Reading a nanobody interface on a head decoration protein

The surface this nanobody covers is a patch of strands and loops flanked by a helix, with exposed leucines at its center and polar and charged side chains around the rim. The target is a head decoration protein from Oxalobacteraceae, possibly a single domain of it. All structures and binding outcomes here are computed predictions, with no assay behind them.

Target sequence: MTDYTKAAARADASLRRKGGLVTLRRETQPDYDPGTGGPVPGTGGQADYIGTGVKLNYNQDDIDGTLIKQGDQQLLLSPLQRDGTKMPTPSTSDTVLIGAKAYTIADVINLEPTDVALLYTLQLRGV

Starting nanobody: EVQLVESGGGLVQAGGSLRLSCVASGINLGSRLLAWYRQPPGNERDWVATILRDFIIYADSVKGRFTVSRDNAKNTLYLQMNSLEPEDTATYYCWDPRNKIWGQGTLVTVSS

Structure prediction before any mutation:
Amino acid sequence: MTDYTKAAARADASLRRKGGLVTLRRETQPDYDPGTGGPVPGTGGQADYIGTGVKLNYNQDDIDGTLIKQGDQQLLLSPLQRDGTKMPTPSTSDTVLIGAKAYTIADVINLEPTDVALLYTLQLRGV
Amino acid sequence: EVQLVESGGGLVQAGGSLRLSCVASGINLGSRLLAWYRQPPGNERDWVATILRDFIIYADSVKGRFTVSRDNAKNTLYLQMNSLEPEDTATYYCWDPRNKIWGQGTLVTVSS
């Protein structure tokens, strides 16, 4: 019962039933080559992590409590990618793509009280 | 100043039902991401269900048997537990991840 891998899979299964495709887009820094003192050619660049999420609107009460602006949206994001591998912990430097729209991330809240994520909640802002 | 207080736990026979309550103060529950967790004896806390507005996700082990709801007038989150099994025995907690606040928990014991 304390196997967080199984708990994450259960949360992911539930989101798959109710949600849709979400892409977390991250710029990956090139690997470091200590032999040359510089980047390894052909490493780094843009990486896409394809997962599952549900997008919701904020209400009036949420807007009053933090730096949540009118038009911001909330995303429930699975801890797993669609291929079953771990969704990297989102950061505010990542981009979220849902359909044809791109969003910046203003805040990330991890449902799990430890470093192991069962569910992410992202504050999304349109580009 | 934010507090979550669970109640409604008790002893029940397998197949029975209980309704747990989580009463909040210092926050408005209606728009917040909240969760129910449970901690079986001798084990770590395990996720049960998450609610945000009208979106509710259940762990597969409780899906179809447990129902989350809320009463905004009473600022209370509910967990209706039906068809209880001995493996549902645990201390049940509500969790507010934004404020990182747990309730004190309420013990549910399901006897076979």
């Amino acid at each position: 019962m304390t196997d967080y891998t199984k708990a994450a899979a259960r949360a992911d299964a539930s989101l798959r039933r109710k949600g849709g495709l979400v892409t977390l887009r991250r710029e990956t820094q090139p690997d470091y080559d200590p032999g040359t003192g510089g980047p390894v050619p052909g490493t780094g660049g843009q990486a896409d992590y394809i997962g599952t999420g549900v997008k919701l609107n904020y209400n009036q009460d949420d807007i009053d409590g933090t730096l949540i602006k009118q038009g911001d949206q909330q995303l429930l994001l699975s801890p797993l990618q669609r291929d079953g591998t771990k969704m990297p912990t989102p950061s505010t430097s990542d981009t979220v793509l849902i359909g044809a729209k791109a969003y910046t991330i203003a805040d990330v809240i991890n449902l799990e009280p430890t470093d192991v994520a069962l569910l992410y909640t992202l504050q999304l802002r349109g580009v | 100043e934010v507090q979550l207080v669970e109640s409604g736990g008790g002893l029940v026979q397998a197949g029975g039902s209980l309704r747990l309550s989580c009463v909040a103060s210092g926050i408005n529950l209606g728009s917040r991401l909240l969760a129910w967790y449970r901690q079986p004896p001798g084990n770590e806390r395990d996720w049960v269900a998450t609610i945000l507005r009208d979106f509710i996700i259940y762990a597969d082990s409780v899906k179809g048997r447990f129902t989350v709801s809320r009463d905004n007038a009473k600022n209370t989150l509910y967990l209706q537990m039906n068809s209880l099994e001995p493996e549902d025995t645990a201390t049940y907690y509500c969790w507010d991840p934004r404020n990182k606040i747990w309730g004190q928990g309420t013990l549910v014991t399901v006897s076979s």

Residues are numbered sequentially along each chain, without an antibody numbering scheme. Each trial makes one replacement in the binder and is compared with the reference, the best design so far, which at first is the starting nanobody.

What happens with glutamate in place of Leu52, in the binder's CDR2? Prediction: the design ranks level with the reference. The leucine rests against the target's Leu56, Gln74 and Leu76. Glutamate keeps only Leu56 and brings its negative charge near the target's Asp62. The binder shifts, losing the hydrogen bond from its Ser31 to that aspartate but finding new contacts through its Leu33, Trp47 and Thr50, which may compensate. As with every tie, the replacement is not carried forward.

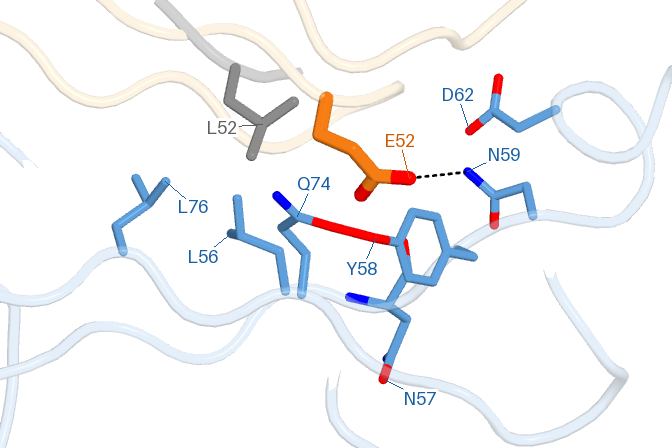
Glutamate in place of Leu52 near the target's Leu56, Asp62, Gln74 and Leu76, with the old side chain gray, the new one orange and target residues blue. Each close-up shows one of several predicted models, with close polar atoms joined by dashes; the discussion ignores those that don't recur across predictions.

Does glutamine in place of Ala59, also in CDR2, make a difference? Prediction: affinity is essentially unchanged. Alanine has no steady partner, while glutamine reaches the target's Thr2 and hydrogen-bonds to it. A bond so near the end of a chain, probably exposed to water, may be worth little.

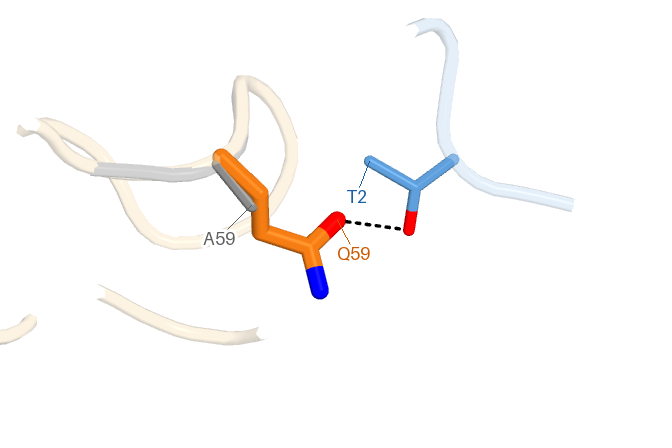
Glutamine in place of Ala59 beside the target's Thr2, with the old binder laid onto the new pose.

How does the binder fare with valine in place of Ile56, in CDR2? Prediction: it ranks about where the reference does. Both residues hydrogen-bond to the target's Lys18 through their backbone, so a shorter side chain need not disturb the link.

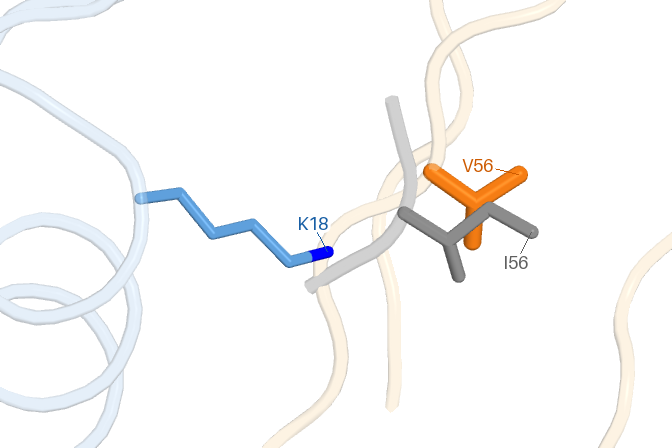
Valine in place of Ile56, next to the target's Lys18.

And with tyrosine in place of Ile56? Prediction: there is no clear effect on binding. Tyrosine only grazes the target's Lys18, without the backbone bond, and the binder's Trp95 loses touch with the target's Pro113. The tie suggests that the Lys18 bond is dispensable.

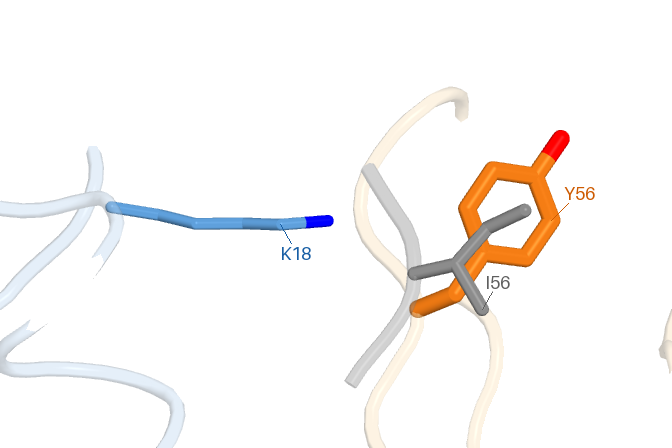
Tyrosine in place of Ile56, with the target's Lys18.

What does histidine in place of Leu52 do? Prediction: the ranking holds steady. Of the leucine's partners on the target, the more polar ring keeps Leu76 and lets go of Leu56 and Gln74. The contacts do not explain why this costs nothing apparent.

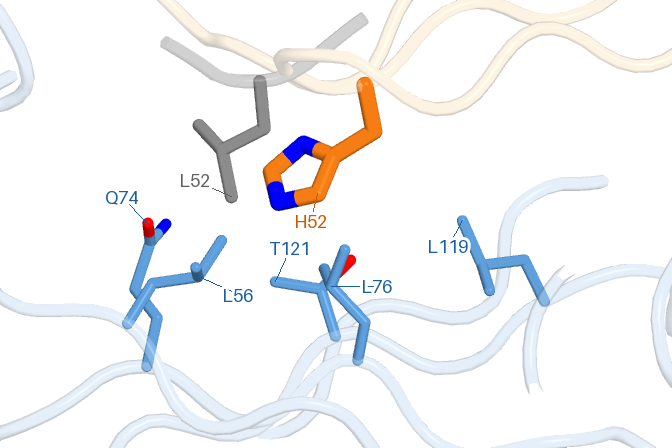
Histidine in place of Leu52, among the target's Leu56, Gln74, Leu76, Leu119 and Thr121.

Does tyrosine in place of Asn28, in CDR1, change the picture? Prediction: the variant is a comparable binder. Asparagine hydrogen-bonds to the target's Asp61, whereas tyrosine simply lies against it. Either the two interactions are of similar value or neither contributes much.

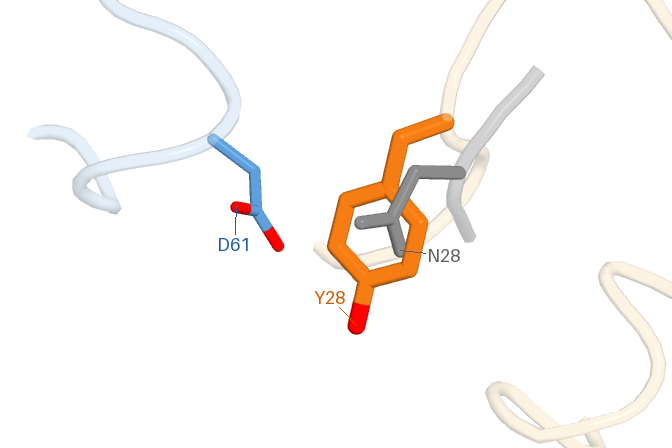
Tyrosine in place of Asn28, beside the target's Asp61.

What follows from serine in place of Trp95, in CDR3? Prediction: the design ranks lower. Tryptophan lies against the target's Pro113, a favorable pairing of an aromatic face with a proline ring. With serine the binder has no reliably predicted placement, so its new contacts cannot be read. The large ring may support the interface, the binder's own loop, or both.

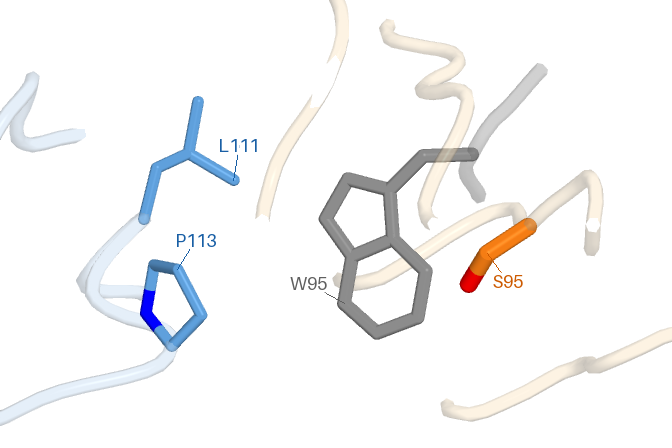
Serine in place of Trp95, with the target's Leu111 and Pro113.

How is tyrosine in place of Leu52 received? Prediction: affinity stays much the same. Tyrosine touches and hydrogen-bonds to the target's Gln74 but gives up the target's Leu56 and Leu76. This looks like an even exchange of nonpolar contact for a polar one.

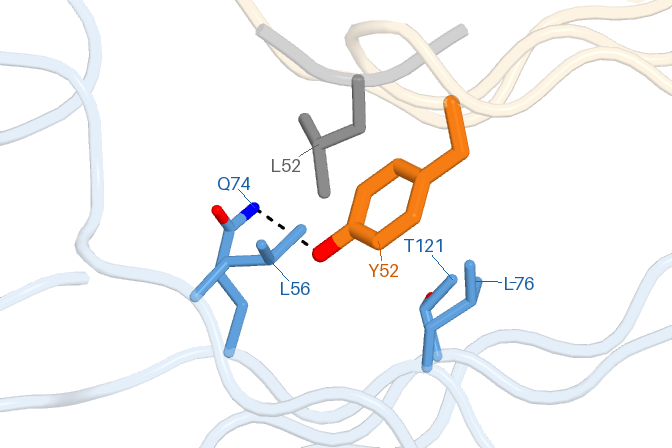
Tyrosine in place of Leu52, near the target's Leu56, Gln74, Leu76 and Thr121.

What about threonine in place of Ile56? Prediction: the effect is neutral. The backbone bond to the target's Lys18 survives, and the binder's Arg53 gains a hydrogen bond to the target's Asn59. With valine, tyrosine and threonine all tolerated, this side chain seems to matter little.

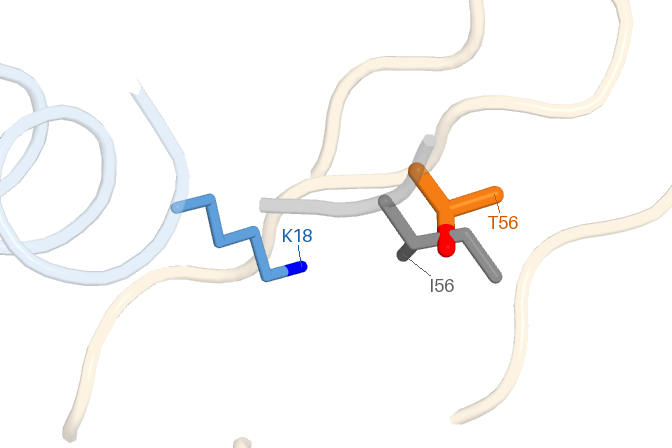
Threonine in place of Ile56, next to the target's Lys18.

What comes of histidine in place of Gly30, in CDR1? Prediction: the design ranks higher and becomes the reference. Glycine has no side chain and no steady target contact. Histidine lies against the target's Asn59 and hydrogen-bonds to it, while the binder's neighboring Ser31 gains a backbone hydrogen bond to the target's Gln74. A ring that can donate or accept hydrogen bonds suits this polar rim and plausibly anchors the loop.

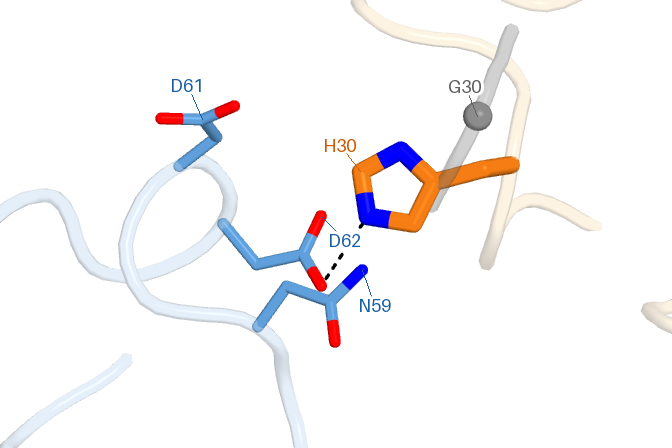
Histidine in place of Gly30, near the target's Asn59, Asp61 and Asp62.

With His30 now in the binder, what does glutamine in place of Leu52 do? Prediction: affinity is lower. In this reference the leucine sits against the target's Leu76, Leu119 and Thr121. Glutamine leaves them to hydrogen-bond with the backbone of the target's Asn57, and the bond from the binder's His30 to the target's Asn59 disappears. Polar residues were tolerated here in the starting design, so the cost may lie in disturbing this reference's particular fit more than in polarity itself.

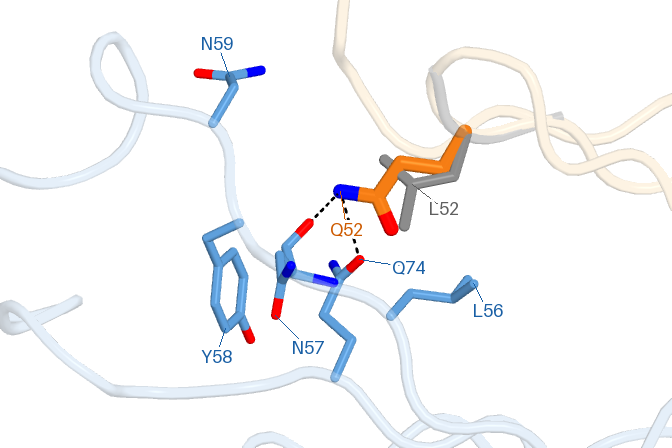
Glutamine in place of Leu52 near the target's Leu56, Asn57, Asn59 and Gln74, with the old binder laid onto the new pose.

What is the effect of tryptophan in place of Leu33, in CDR1? Prediction: the variant is a far poorer binder. Leucine touches the target's Asn110 and Leu111, and tryptophan extends that reach to Ile109, Leu119, Tyr120 and Thr121. Yet the binder's His30 no longer lies against the target's Asn59, its Ser31 loses the bond to the target's Gln74, and its Pro97 leaves the target's Ile109. The bulky ring probably wedges its neighbors away from their partners.

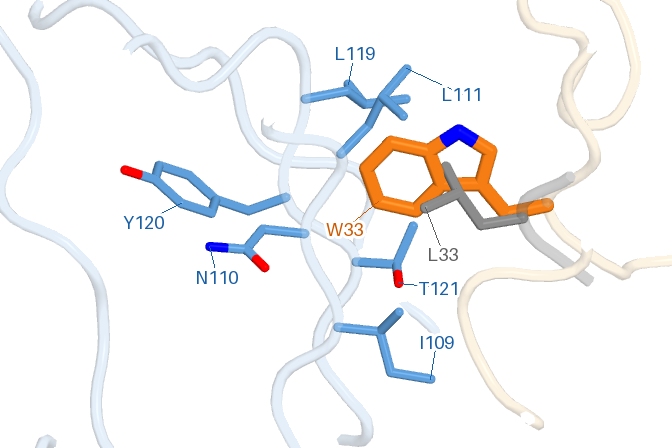
Tryptophan in place of Leu33, among the target's Ile109, Asn110, Leu111, Leu119, Tyr120 and Thr121.

Does glutamate in place of Lys100, in CDR3, matter? Prediction: the ranking hardly moves. Despite their opposite charges, neither residue holds a steady contact with the target. The binder's Tyr37 slips off the target's Pro113 at no evident cost.

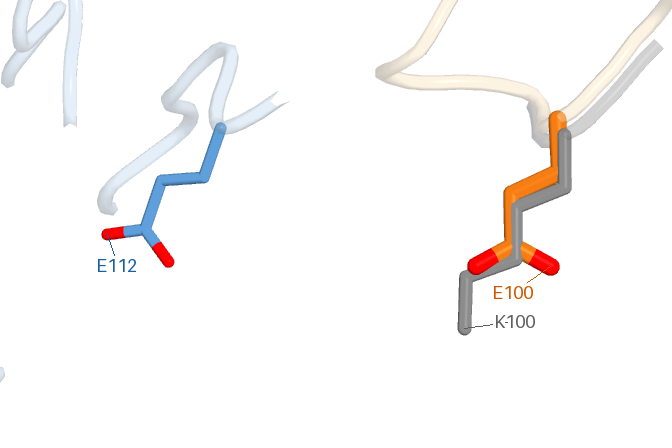
Glutamate in place of Lys100, with the target's Glu112.

And histidine in place of Lys100? Prediction: binding is about the same. Histidine also finds no lasting partner, and the same Tyr37 contact is lost. The charge at this binder position appears to count for little.

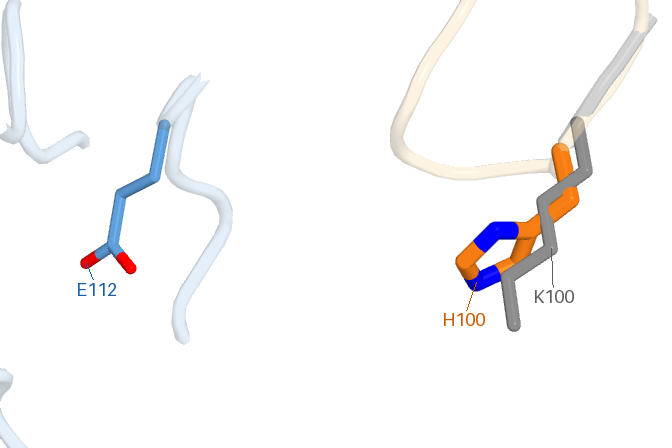
Histidine in place of Lys100, with the target's Glu112.

What happens with leucine in place of Thr50, in CDR2? Prediction: the effect on binding is positive, and this design becomes the reference, with His30 retained. Threonine touches the target's Leu111, while leucine reaches both Leu111 and Leu118. Exchanging a small hydroxyl-bearing side chain for a longer nonpolar one probably covers this leucine-rich patch more fully and shields it from water.

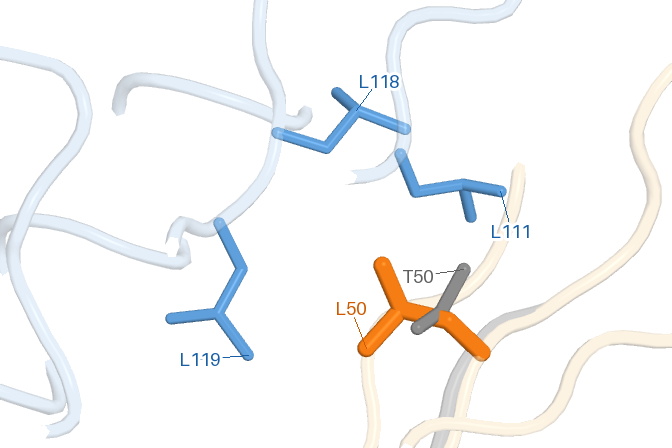
Leucine in place of Thr50, near the target's Leu111, Leu118 and Leu119.

How does tyrosine in place of Ser31, in CDR1, perform? Prediction: it impairs binding. Serine hydrogen-bonds to the target's Asp62 and, through its backbone, to the target's Gln74. Tyrosine merely leans on Asp62 and makes neither bond, and the binder's Phe55 trades the target's Lys18 for Ala11 and Leu119. Tyrosine has a hydroxyl too, but likely holds it too far out to do serine's job.

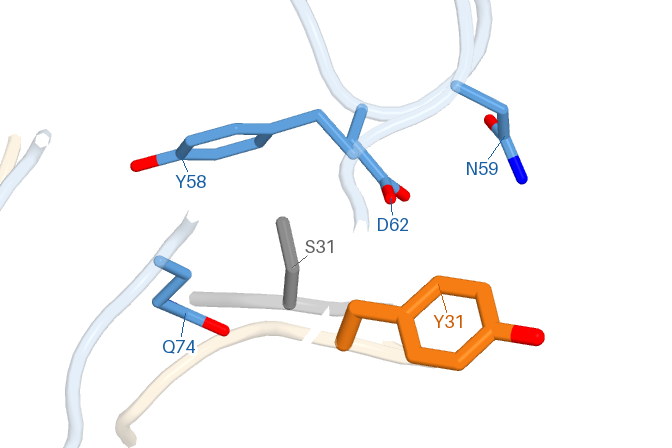
Tyrosine in place of Ser31, beside the target's Tyr58, Asn59, Asp62 and Gln74.

What does tyrosine in place of Leu33 bring? Prediction: the design ranks far lower. The leucine here touches the target's Asn110, whereas tyrosine meets Ile109, Leu111 and Thr121. Meanwhile the binder's Leu52 parts from the target's Leu119, its Arg53 loses a hydrogen bond to the target's Gln74, and its Pro97 again leaves the target's Ile109. As with tryptophan, the ring seems to gain contacts at the expense of the surrounding fit.

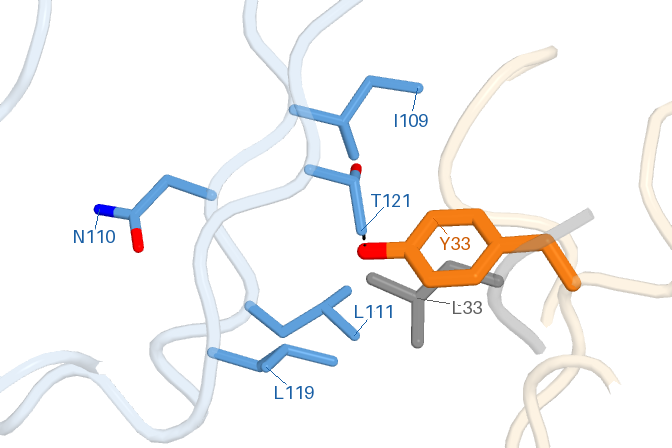
Tyrosine in place of Leu33, among the target's Ile109, Asn110, Leu111, Leu119 and Thr121.

What about valine in place of Leu52? Prediction: affinity is higher, and the design becomes the reference, carrying His30, Leu50 and Val52. Valine keeps the leucine's contacts with the target's Leu76, Leu119 and Thr121. The gains appear nearby, where the binder's Ser31, Leu33 and Arg53 newly touch the target's Tyr58, Thr121 and Leu76, respectively. A shorter nonpolar side chain may let the surrounding loops settle closer.

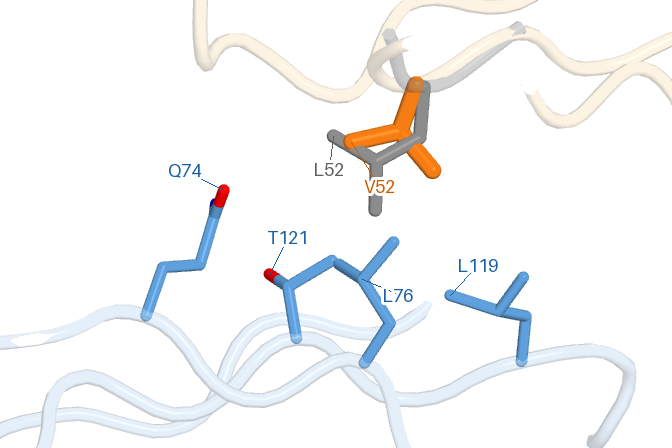
Valine in place of Leu52, near the target's Gln74, Leu76, Leu119 and Thr121.

What results from lysine in place of Pro97, in CDR3? Prediction: the design ranks alongside the reference, which stays as it is. Lysine preserves proline's contact with the target's Ile109 and adds a hydrogen bond to the backbone of the target's Asn110. Losses elsewhere may offset this, among them the contact of the binder's Val52 with the target's Leu119 and a salt bridge that the binder's Lys100 makes to the target's Glu112 in this reference.

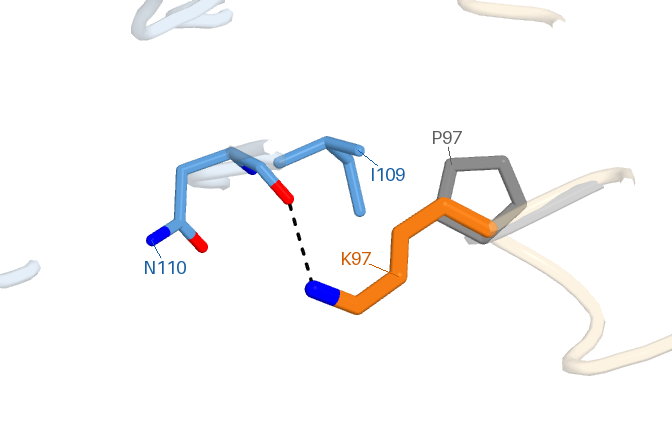
Lysine in place of Pro97, beside the target's Ile109 and Asn110.

The best design overall has histidine in place of Gly30, leucine in place of Thr50 and valine in place of Leu52. It is a far better predicted binder than the starting nanobody, and its interface is modelled with confidence.

Final nanobody: EVQLVESGGGLVQAGGSLRLSCVASGINLHSRLLAWYRQPPGNERDWVALIVRDFIIYADSVKGRFTVSRDNAKNTLYLQMNSLEPEDTATYYCWDPRNKIWGQGTLVTVSS

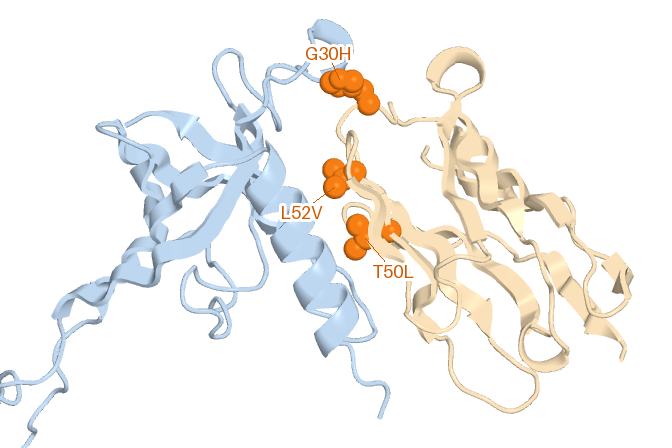
The whole final complex, with the target pale blue, the binder pale orange and the side chains that differ from the start as orange spheres.

For the nonpolar center of this target, the predictions favor aliphatic side chains of well-matched size: leucine at binder position 50, against the target's Leu118, and valine at 52, against the target's Leu76, Leu119 and Thr121. At the polar rim they favor histidine at 30 and serine at 31, which between them hydrogen-bond to the target's Asn59, Asp62 and Gln74. They also favor keeping the binder's Trp95 against the target's Pro113. The binder's Tyr37, Trp47, Arg53 and Phe55 make broad contact in the final model, but no trial tests them.

The replacements to avoid, on these predictions, are above all large aromatic rings at binder position 33, where leucine fares much better, along with tyrosine at 31, serine at 95 and glutamine at 52 once His30 is present. Those tried at 28, 56, 59, 97 and 100 make little predicted difference. Added contacts alone do not ensure a higher rank, and the favored side chains are those that meet their own patch of the target while leaving their neighbors well seated.